# Antibody interface review: an ArsR family regulator

The target is an ArsR family transcriptional regulator from Synechococcus elongatus.

Target sequence: MTQPSPTTNCQSPLTLDPAIALQAMADPLRLQVLNLLSKQELCVCDLCDRLQVKQPKLSFHLRQLREAGLIQARPQGRWTYYSLCPSRFAALQVWLQRFSQAQPAIADCCQD

Starting antibody Fv, numbered sequentially along each chain: VH: QVQLQESGPGLVAPSQSLSITCTVSGFSLSLYDVNWVRQPPGKGLEWLGMIWGLGMTYYNSALKSRLSISKDNSKSQVFLKMNSLHTDDTARYYCAREDKNRMAYWGQGTTLTVSS VL: DIVLTQSPASLSASVGETVTITCRASGNVKKRLAWYQQKQGKSPQLLVYSASNLEDGVPSRFSGSGSGTQYSLKINSLQPEDFGSYYCQHDDITSITFGGGTKLEIK

The predicted pose of the binder on its target:
Amino acid sequence: MTQPSPTTNCQSPLTLDPAIALQAMADPLRLQVLNLLSKQELCVCDLCDRLQVKQPKLSFHLRQLREAGLIQARPQGRWTYYSLCPSRFAALQVWLQRFSQAQPAIADCCQD
Amino acid sequence: QVQLQESGPGLVAPSQSLSITCTVSGFSLSLYDVNWVRQPPGKGLEWLGMIWGLGMTYYNSALKSRLSISKDNSKSQVFLKMNSLHTDDTARYYCAREDKNRMAYWGQGTTLTVSS
Amino acid sequence: DIVLTQSPASLSASVGETVTITCRASGNVKKRLAWYQQKQGKSPQLLVYSASNLEDGVPSRFSGSGSGTQYSLKINSLQPEDFGSYYCQHDDITSITFGGGTKLEIK
Repeated sequence: MTQPSPTTNCQSPLTLDPAIALQAMADPLRLQVLNLLSKQELCVCDLCDRLQVKQPKLSFHLRQLREAGLIQARPQGRWTYYSLCPSRFAALQVWLQRFSQAQPAIADCCQD
Repeated sequence: QVQLQESGPGLVAPSQSLSITCTVSGFSLSLYDVNWVRQPPGKGLEWLGMIWGLGMTYYNSALKSRLSISKDNSKSQVFLKMNSLHTDDTARYYCAREDKNRMAYWGQGTTLTVSS
Repeated sequence: DIVLTQSPASLSASVGETVTITCRASGNVKKRLAWYQQKQGKSPQLLVYSASNLEDGVPSRFSGSGSGTQYSLKINSLQPEDFGSYYCQHDDITSITFGGGTKLEIK
């Protein structure tokens, strides 16, 4: 088992479902959250301030990302910090390569 | 080949507005963040603001009331506008692409002189 | 907002010497710190990112170090092409701060 030490709750990259991951990312605010977290672990207050959104709205989106296994939560005192799960993104990147490296044959014409 | 090139008016009178264009090539503006930085003659670098690939903008808090950054992804152009110019705004203005938390690609810069 | 204080403001050194430039932050910048070289009349050029990672193509005589609030750029065996100005830079994710700069003059 490659489960990390107590500082991470990320699911295994082997369990990544691309449809679930893509659906969780298909929102402008969630993409902006991921962009912030790609730079630094942040608490919900920091995310709200930087994105100029209210906490209840942001908490909903954080839950969507966390349930899809794309981010993790780390409690510390009364704060909860969020960070990316990089190995899950690496698995998604590998899956996407099937499309970027495709060499599709040219189709025959359909019936006129 | 990643390239950025700034273009602007060169000389502007005080109290007027500045518009500088950063034309990019070799990458998509929807995928990368672009920063604006200026440098007064003989002085250091000052960050002005940025625009994310997804369109969010952030500004230097001291200049925020006078700055506006926008872009046109289809034309590969980023725009910097600054209102209420002072002679202190005389500087060389750069655009730079951020990638993986670093600004590795810079334009050559364009000089703005604010003078009566 | 984080303030970066560079020292020294200017420095003269001979070819072959080793020099160190420092950058002190007003708060913990968590190694989110970069170093740039700027030659007169040219655009800044990235040397080091994330405190200690050397950008591709930068000579190995350059190195960055530090943590928390204290960071350094070291240039071993100074070469004539190394003169110019050096800037540290903090990336606070949605804002960027530069240090005041250090001018390195070759004797």

Every structure and every effect on binding described here is a model's prediction, presumably a reasonable guess but never a measurement.

## The light-chain loops and CDR-H2

Design 1 combines light-chain p.Lys30Tyr in CDR-L1 with light-chain p.Thr94Gln in CDR-L3. Lys30 only grazes target Gln40, while Thr94 rests against target Arg50 and hydrogen-bonds to it. The pair is predicted to weaken binding, so the starting antibody remains the reference for comparison. The model finds no reliable binding position, which leaves open which replacement is responsible.

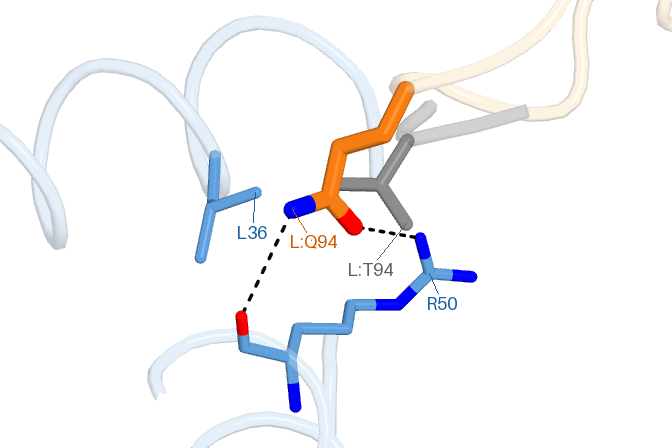
Light-chain p.Thr94Gln near target Leu36 and Arg50, with the old side chain in gray, the new one in orange and target residues in blue. Only one of the repeated predictions is pictured each time, with dashes for its possible hydrogen bonds; the text counts only contacts that most of the models share.

Design 2 makes heavy-chain p.Trp52Phe and p.Met56Phe, both in CDR-H2. Trp52 lies along Gln32, Asn35 and Leu36 of a target helix, and Met56 also meets Gln32. This design comes out ahead in the prediction and becomes the reference. Each phenylalanine keeps its predecessor's partners, so the contacts do not explain the gain. Two compact, flat rings may simply fit the helix surface better.

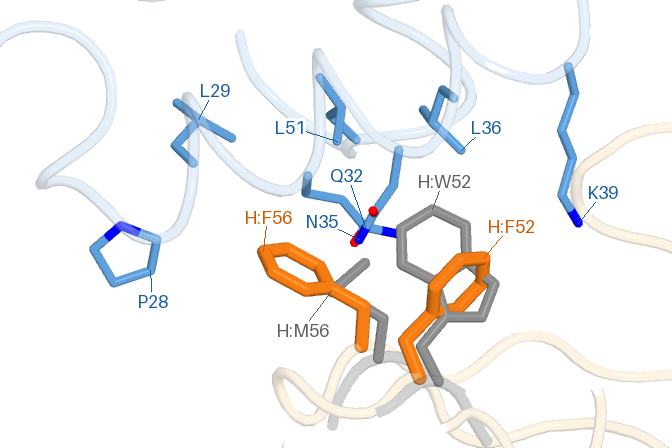
Heavy-chain p.Trp52Phe and p.Met56Phe beside target Gln32, Asn35 and Leu36.

Design 3 pairs heavy-chain p.Phe56Ser with light-chain p.Thr94Trp. Phe56 covers target Gln32, and Thr94 hydrogen-bonds to target Arg50. The result is a large predicted loss, with no dependable placement of the antibody. Serine may offer the helix too little surface, or tryptophan may crowd the arginine.

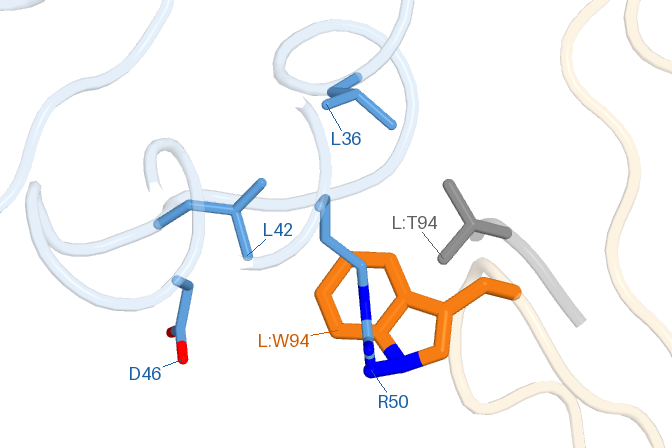
Light-chain p.Thr94Trp with target Leu36, Leu42, Asp46 and Arg50.

Design 4 has one replacement, heavy-chain p.Leu54Thr, at a CDR-H2 residue that touches target Leu31. It is predicted to strengthen binding and is carried into the reference. Thr54 keeps the Leu31 contact and adds a hydrogen bond to target Gln32. Nearby, heavy-chain Phe56 now reaches target Leu29, and heavy-chain Tyr58 also hydrogen-bonds to Gln32. Threonine probably suits this mixed surface because it offers a methyl group for the leucine and a hydroxyl for the glutamine, while its smaller size may let the loop settle closer.

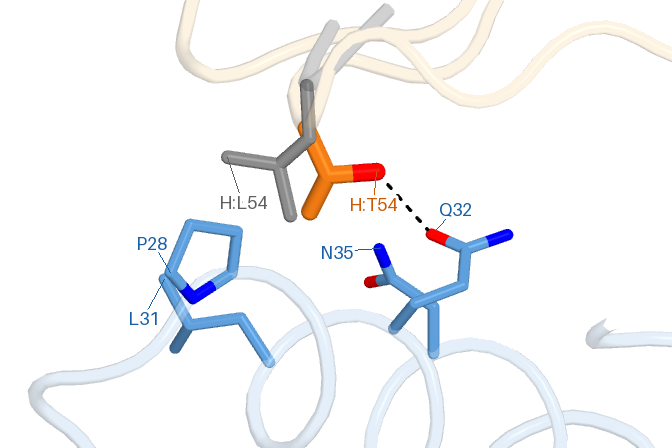
Heavy-chain p.Leu54Thr beside target Leu31, Gln32 and Asn35.

## Around target Lys39 and Arg50

Design 5 introduces heavy-chain p.Tyr58Glu and light-chain p.Arg32Tyr. Tyr58 hydrogen-bonds to target Gln32 and to the backbone of target Arg50, against which it also rests. Light-chain Arg32 lies against target Lys39 and hydrogen-bonds to its backbone, despite their like charges. Predicted binding is greatly diminished, and no trustworthy complex emerges. Both replacements look sensible on charge alone, but they may sacrifice hydrogen bonds that depend on the original side chains' reach.

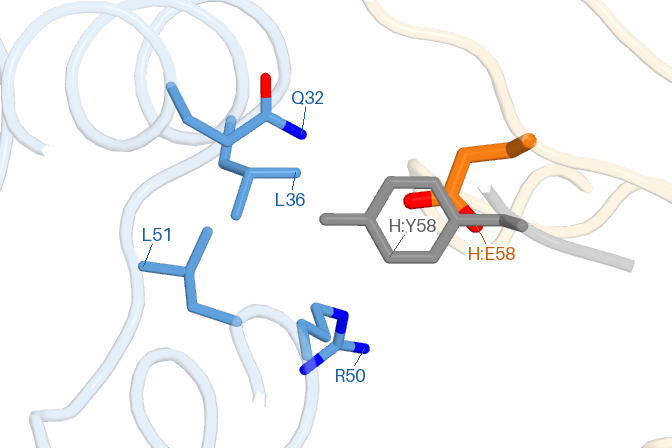
Heavy-chain p.Tyr58Glu among target Gln32, Leu36, Arg50 and Leu51.

Design 6 tries heavy-chain p.Tyr58Trp with light-chain p.Ile93Met. Tyr58 spans target Gln32 and Arg50. Ile93, in CDR-L3, nestles among target Leu36, Lys39, Gln40 and Arg50, and its backbone hydrogen-bonds to Lys39. The combination comes out far behind in the prediction, and its binding position is uncertain. Tryptophan lacks the tyrosine hydroxyl and methionine is longer and more flexible than isoleucine, so either could spoil the fit.

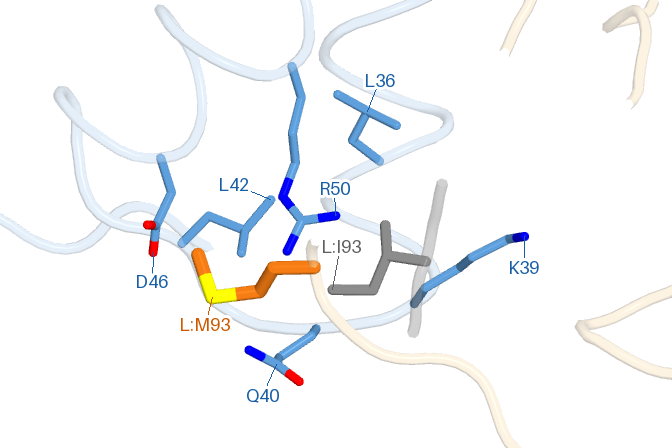
Light-chain p.Ile93Met, overlaid on the reference complex, near target Leu36, Lys39, Gln40 and Arg50.

In design 7, heavy-chain p.Asn101Phe enlarges a CDR-H3 residue that just brushes target Lys39. It is predicted to be harmful. The ring does lie against Lys39, and heavy-chain Asp33 gains a salt bridge to that lysine. However, heavy-chain Thr54 trades target Leu31 and Gln32 for a hydrogen bond to Asn35, and heavy-chain Phe52 loses Gln32, while Phe56 picks up Leu31. The added bulk seems to displace CDR-H2 along the helix, costing more than the new contacts return.

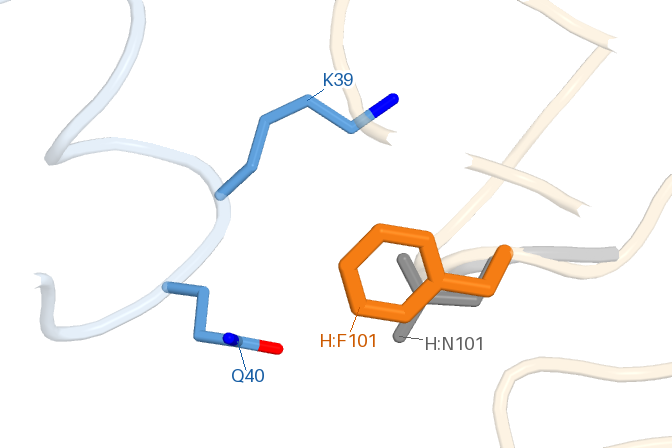
Heavy-chain p.Asn101Phe near target Lys39 and Gln40, with the reference antibody overlaid on the new complex.

Design 8 tests light-chain p.Asp92Trp alone. This CDR-L3 aspartate hydrogen-bonds through its backbone to target Arg50. The replacement is predicted to weaken binding severely, and the model cannot place the antibody with confidence. A backbone bond can in principle survive a side-chain change, so the large ring may distort the loop, or the negative charge may be missed beside the arginine.

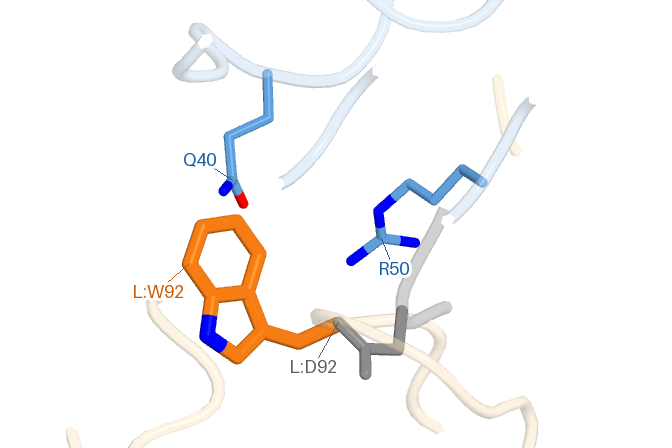
Light-chain p.Asp92Trp, overlaid on the reference complex, near target Gln40 and Arg50.

Design 9 joins the reversion heavy-chain p.Phe52Trp to light-chain p.Thr94Asp. Phe52 contacts target Gln32 and Asn35, while Thr94 touches and hydrogen-bonds to target Arg50. Together they bring a large predicted loss, and the antibody shifts on the target. Asp94 forms a salt bridge with Arg50 and touches target Leu36, Trp52 meets target Asn35, Leu36 and Lys39, and heavy-chain Asp33 pairs with Lys39. Meanwhile heavy-chain Thr54 leaves target Leu31 and Gln32 for Asn35, and Phe56 exchanges target Leu29 for Leu31. As in design 7, new salt bridges apparently fail to make up for a displaced CDR-H2.

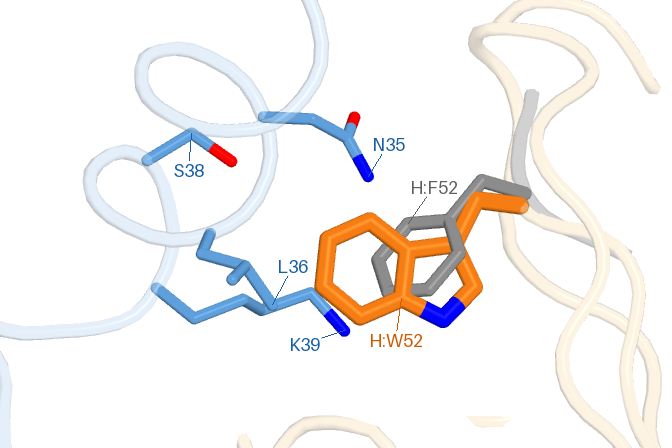
Heavy-chain p.Phe52Trp near target Asn35, Leu36 and Lys39, with the reference antibody overlaid on the new complex.

Design 10 makes heavy-chain p.Asn101Tyr and light-chain p.Lys30His, at residues that only skim target Lys39 and Gln40, respectively. The pair is predicted to be very harmful and yields no credible bound arrangement. The two effects cannot be separated, though design 7 also suggests that a ring fits poorly at heavy-chain 101.

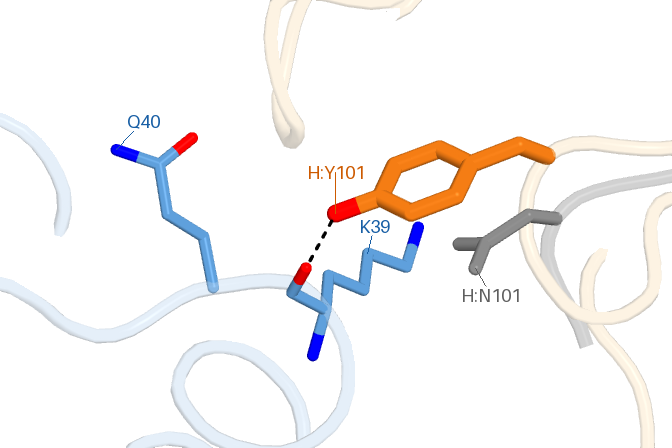
Heavy-chain p.Asn101Tyr beside target Lys39 and Gln40.

## CDR-H3 and CDR-L3

Design 11 combines heavy-chain p.Lys100Gly with light-chain p.Ile93Val. Lys100 has no consistent partner on the target, whereas Ile93 touches target Leu36, Lys39, Gln40 and Arg50. The design is predicted to boost binding, and both replacements enter the reference. Val93 keeps all four contacts and the backbone hydrogen bond to Lys39, which Gly100 now lightly touches. Light-chain Asp91 gains close contact with Lys39, and light-chain Thr94 with Leu36. Less bulk and one fewer positive charge near the target lysine may allow a closer approach, but neither replacement can be credited alone.

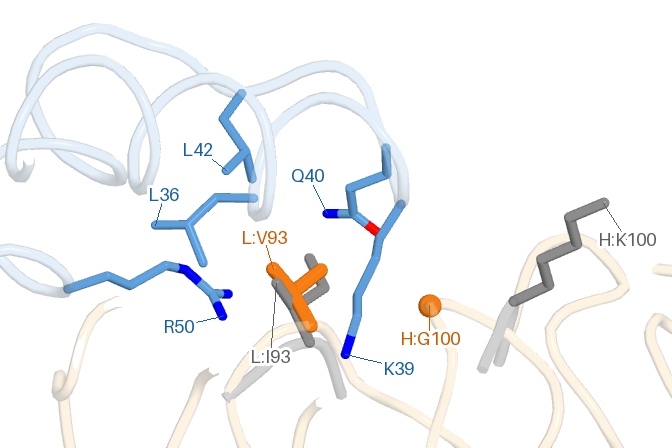
Light-chain p.Ile93Val and heavy-chain p.Lys100Gly around target Leu36, Lys39, Gln40 and Arg50.

Design 12 carries only heavy-chain p.Glu98Gln, at a CDR-H3 glutamate that forms a salt bridge with target Lys39. It falls far behind in the prediction, with no well-defined complex. Glutamine has nearly the same shape but no charge, which suggests that the charge matters here.

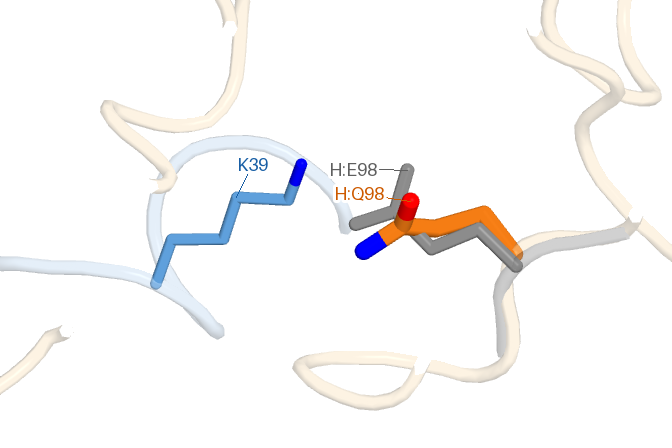
Heavy-chain p.Glu98Gln, overlaid on the reference complex, beside target Lys39.

Design 13 brings together heavy-chain p.Phe52His and light-chain p.Val93Asn. Phe52 rests on target Gln32 and Asn35, and Val93 sits among target Leu36, Lys39, Gln40 and Arg50. A steep predicted loss follows, and the binding position is unresolved. Both replacements add polarity at roughly similar size, perhaps where the target prefers a nonpolar surface.

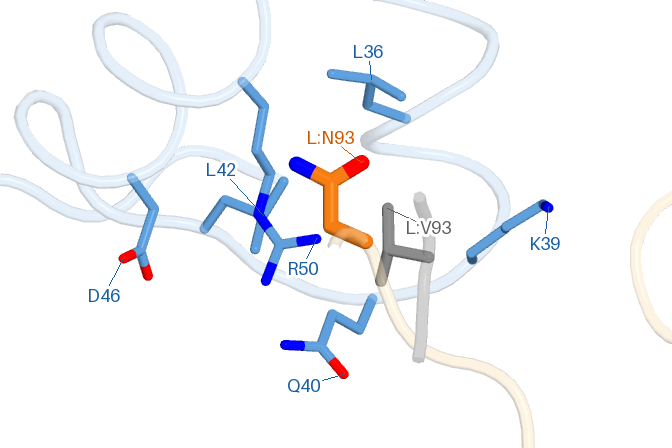
Light-chain p.Val93Asn, overlaid on the reference complex, among target Leu36, Lys39, Gln40 and Arg50.

Design 14 makes heavy-chain p.Glu98Asp and p.Gly100Tyr. Glu98 pairs with target Lys39, which Gly100 only grazes. These replacements are predicted to diminish binding. Asp98 has no lasting target contact, probably because it is too short to reach the lysine. Tyr100 lies against target Ser38 and Lys39 and hydrogen-bonds to the Ser38 backbone. That may partly offset the missing salt bridge, though tyrosine is not tested alone.

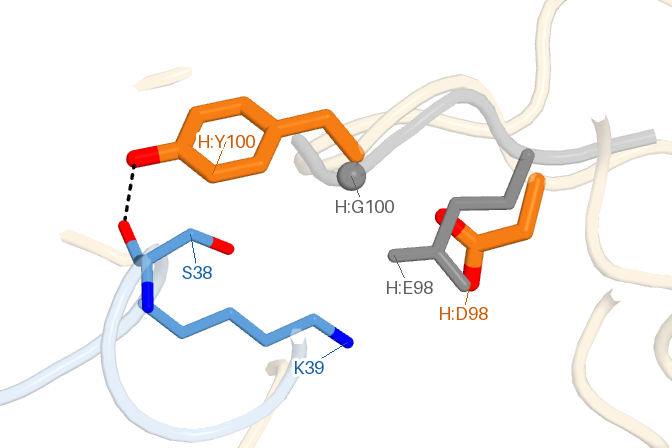
Heavy-chain p.Gly100Tyr and p.Glu98Asp near target Ser38 and Lys39.

Design 15 changes two neighbors with light-chain p.Val93Glu and p.Thr94Tyr. Both original residues touch target Leu36 and Arg50; Val93 also meets Lys39 and Gln40, and Thr94 hydrogen-bonds to Arg50. Binding is predicted to weaken sharply, and the model settles on no reliable placement. Despite the basic residues nearby, glutamate may be costly to bury, and tyrosine may be too large for the threonine's place.

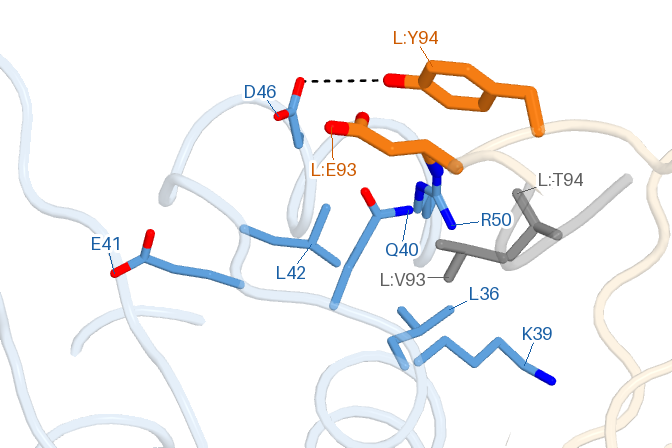
Light-chain p.Val93Glu and p.Thr94Tyr near target Leu36, Lys39, Gln40 and Arg50.

## The polar contacts at target Gln32, Lys39 and Arg50

Design 16 uses heavy-chain p.Tyr58Phe and light-chain p.Asp92Glu. Tyr58 hydrogen-bonds to target Gln32 and the Arg50 backbone, and the backbone of Asp92 bonds to Arg50. The design comes out far behind in the prediction, without a convincing complex. Phenylalanine lacks the hydroxyl that presumably makes the tyrosine's bonds, although the longer acid could also be responsible.

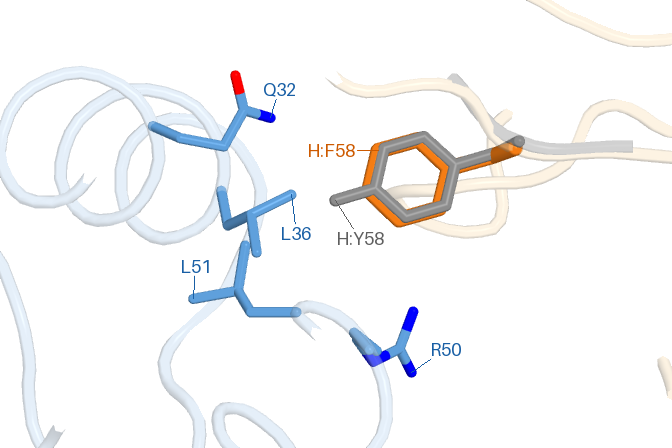
Heavy-chain p.Tyr58Phe between target Gln32 and Arg50.

Design 17 couples the reversion heavy-chain p.Thr54Leu with light-chain p.Asp91Val. Thr54 touches target Leu31 and hydrogen-bonds to Gln32, while Asp91 lies against target Lys39 in a salt bridge. The predicted loss is large. Leu54 touches both helix residues without the hydrogen bond, and Val91 makes no stable contact. Light-chain Val93 gains target Leu42, but light-chain Asp92 loses its bond to Arg50 and Thr94 loses Leu36. Design 4 already favors threonine over leucine, and removing an acid from Lys39 probably adds to the cost.

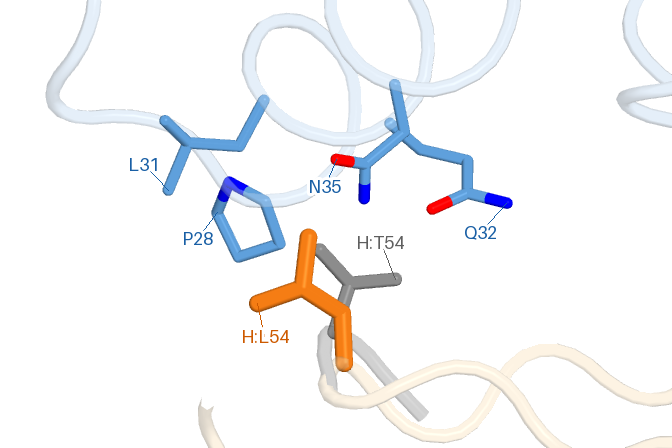
Heavy-chain p.Thr54Leu beside target Leu31, Gln32 and Asn35.

Design 18 makes light-chain p.Arg32Phe alone. The arginine lies against target Lys39, close to its like charge, and hydrogen-bonds to its backbone. The replacement is predicted to be strongly harmful. Phe32 touches only target Gln40, while light-chain Asp91 loses its close fit against Lys39 and Thr94 loses target Leu36. The arginine's hydrogen bond and its apparent support of CDR-L3 seem to outweigh any repulsion.

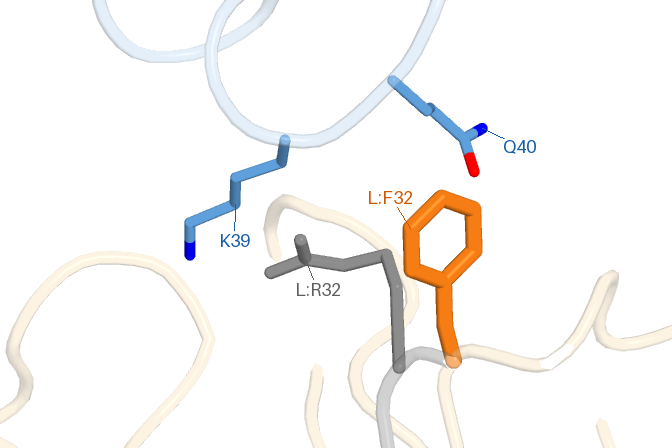
Light-chain p.Arg32Phe near target Lys39 and Gln40.

## The resulting complex

Design 11 is the best overall, carrying heavy-chain p.Trp52Phe, p.Leu54Thr, p.Met56Phe and p.Lys100Gly, plus light-chain p.Ile93Val. It comes out far ahead of the starting antibody in the prediction, although its modelled interface is only moderately confident.

Its sequence: VH: QVQLQESGPGLVAPSQSLSITCTVSGFSLSLYDVNWVRQPPGKGLEWLGMIFGTGFTYYNSALKSRLSISKDNSKSQVFLKMNSLHTDDTARYYCAREDGNRMAYWGQGTTLTVSS VL: DIVLTQSPASLSASVGETVTITCRASGNVKKRLAWYQQKQGKSPQLLVYSASNLEDGVPSRFSGSGSGTQYSLKINSLQPEDFGSYYCQHDDVTSITFGGGTKLEIK

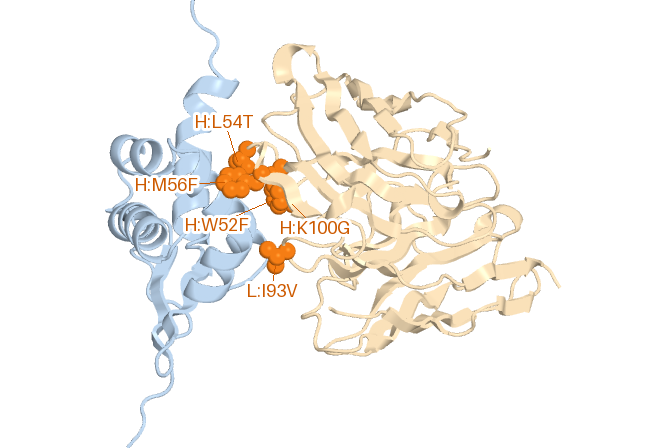
The whole complex, with the target in pale blue, the antibody in pale orange and side chains that differ from the start as orange spheres.

## What this target wants

Along the target helix from Leu29 to Asn35, the predictions favor phenylalanines at heavy-chain 52 and 56, tested as a pair, and the small hydroxyl-bearing threonine at 54. They also favor keeping heavy-chain Tyr58, which links target Gln32 to the Arg50 backbone, though it is never replaced alone.

At target Lys39, the predictions favor acids that can reach it, heavy-chain Glu98 and light-chain Asp91, with light-chain Arg32 holding its backbone. Across target Leu36, Gln40 and Arg50, they favor a compact CDR-L3: Asp92, a short, branched, nonpolar residue at 93, and Thr94. Glycine at heavy-chain 100 is favored in combination with light-chain Val93.

The predictions argue against aromatic rings at heavy-chain 101 and light-chain 32 and 92. More tentatively, since these come from paired replacements, they disfavor polar side chains at light-chain 93 and larger ones at 94. They also caution against judging by charge alone, because designs that add salt bridges while displacing CDR-H2 from target Gln32 come out behind.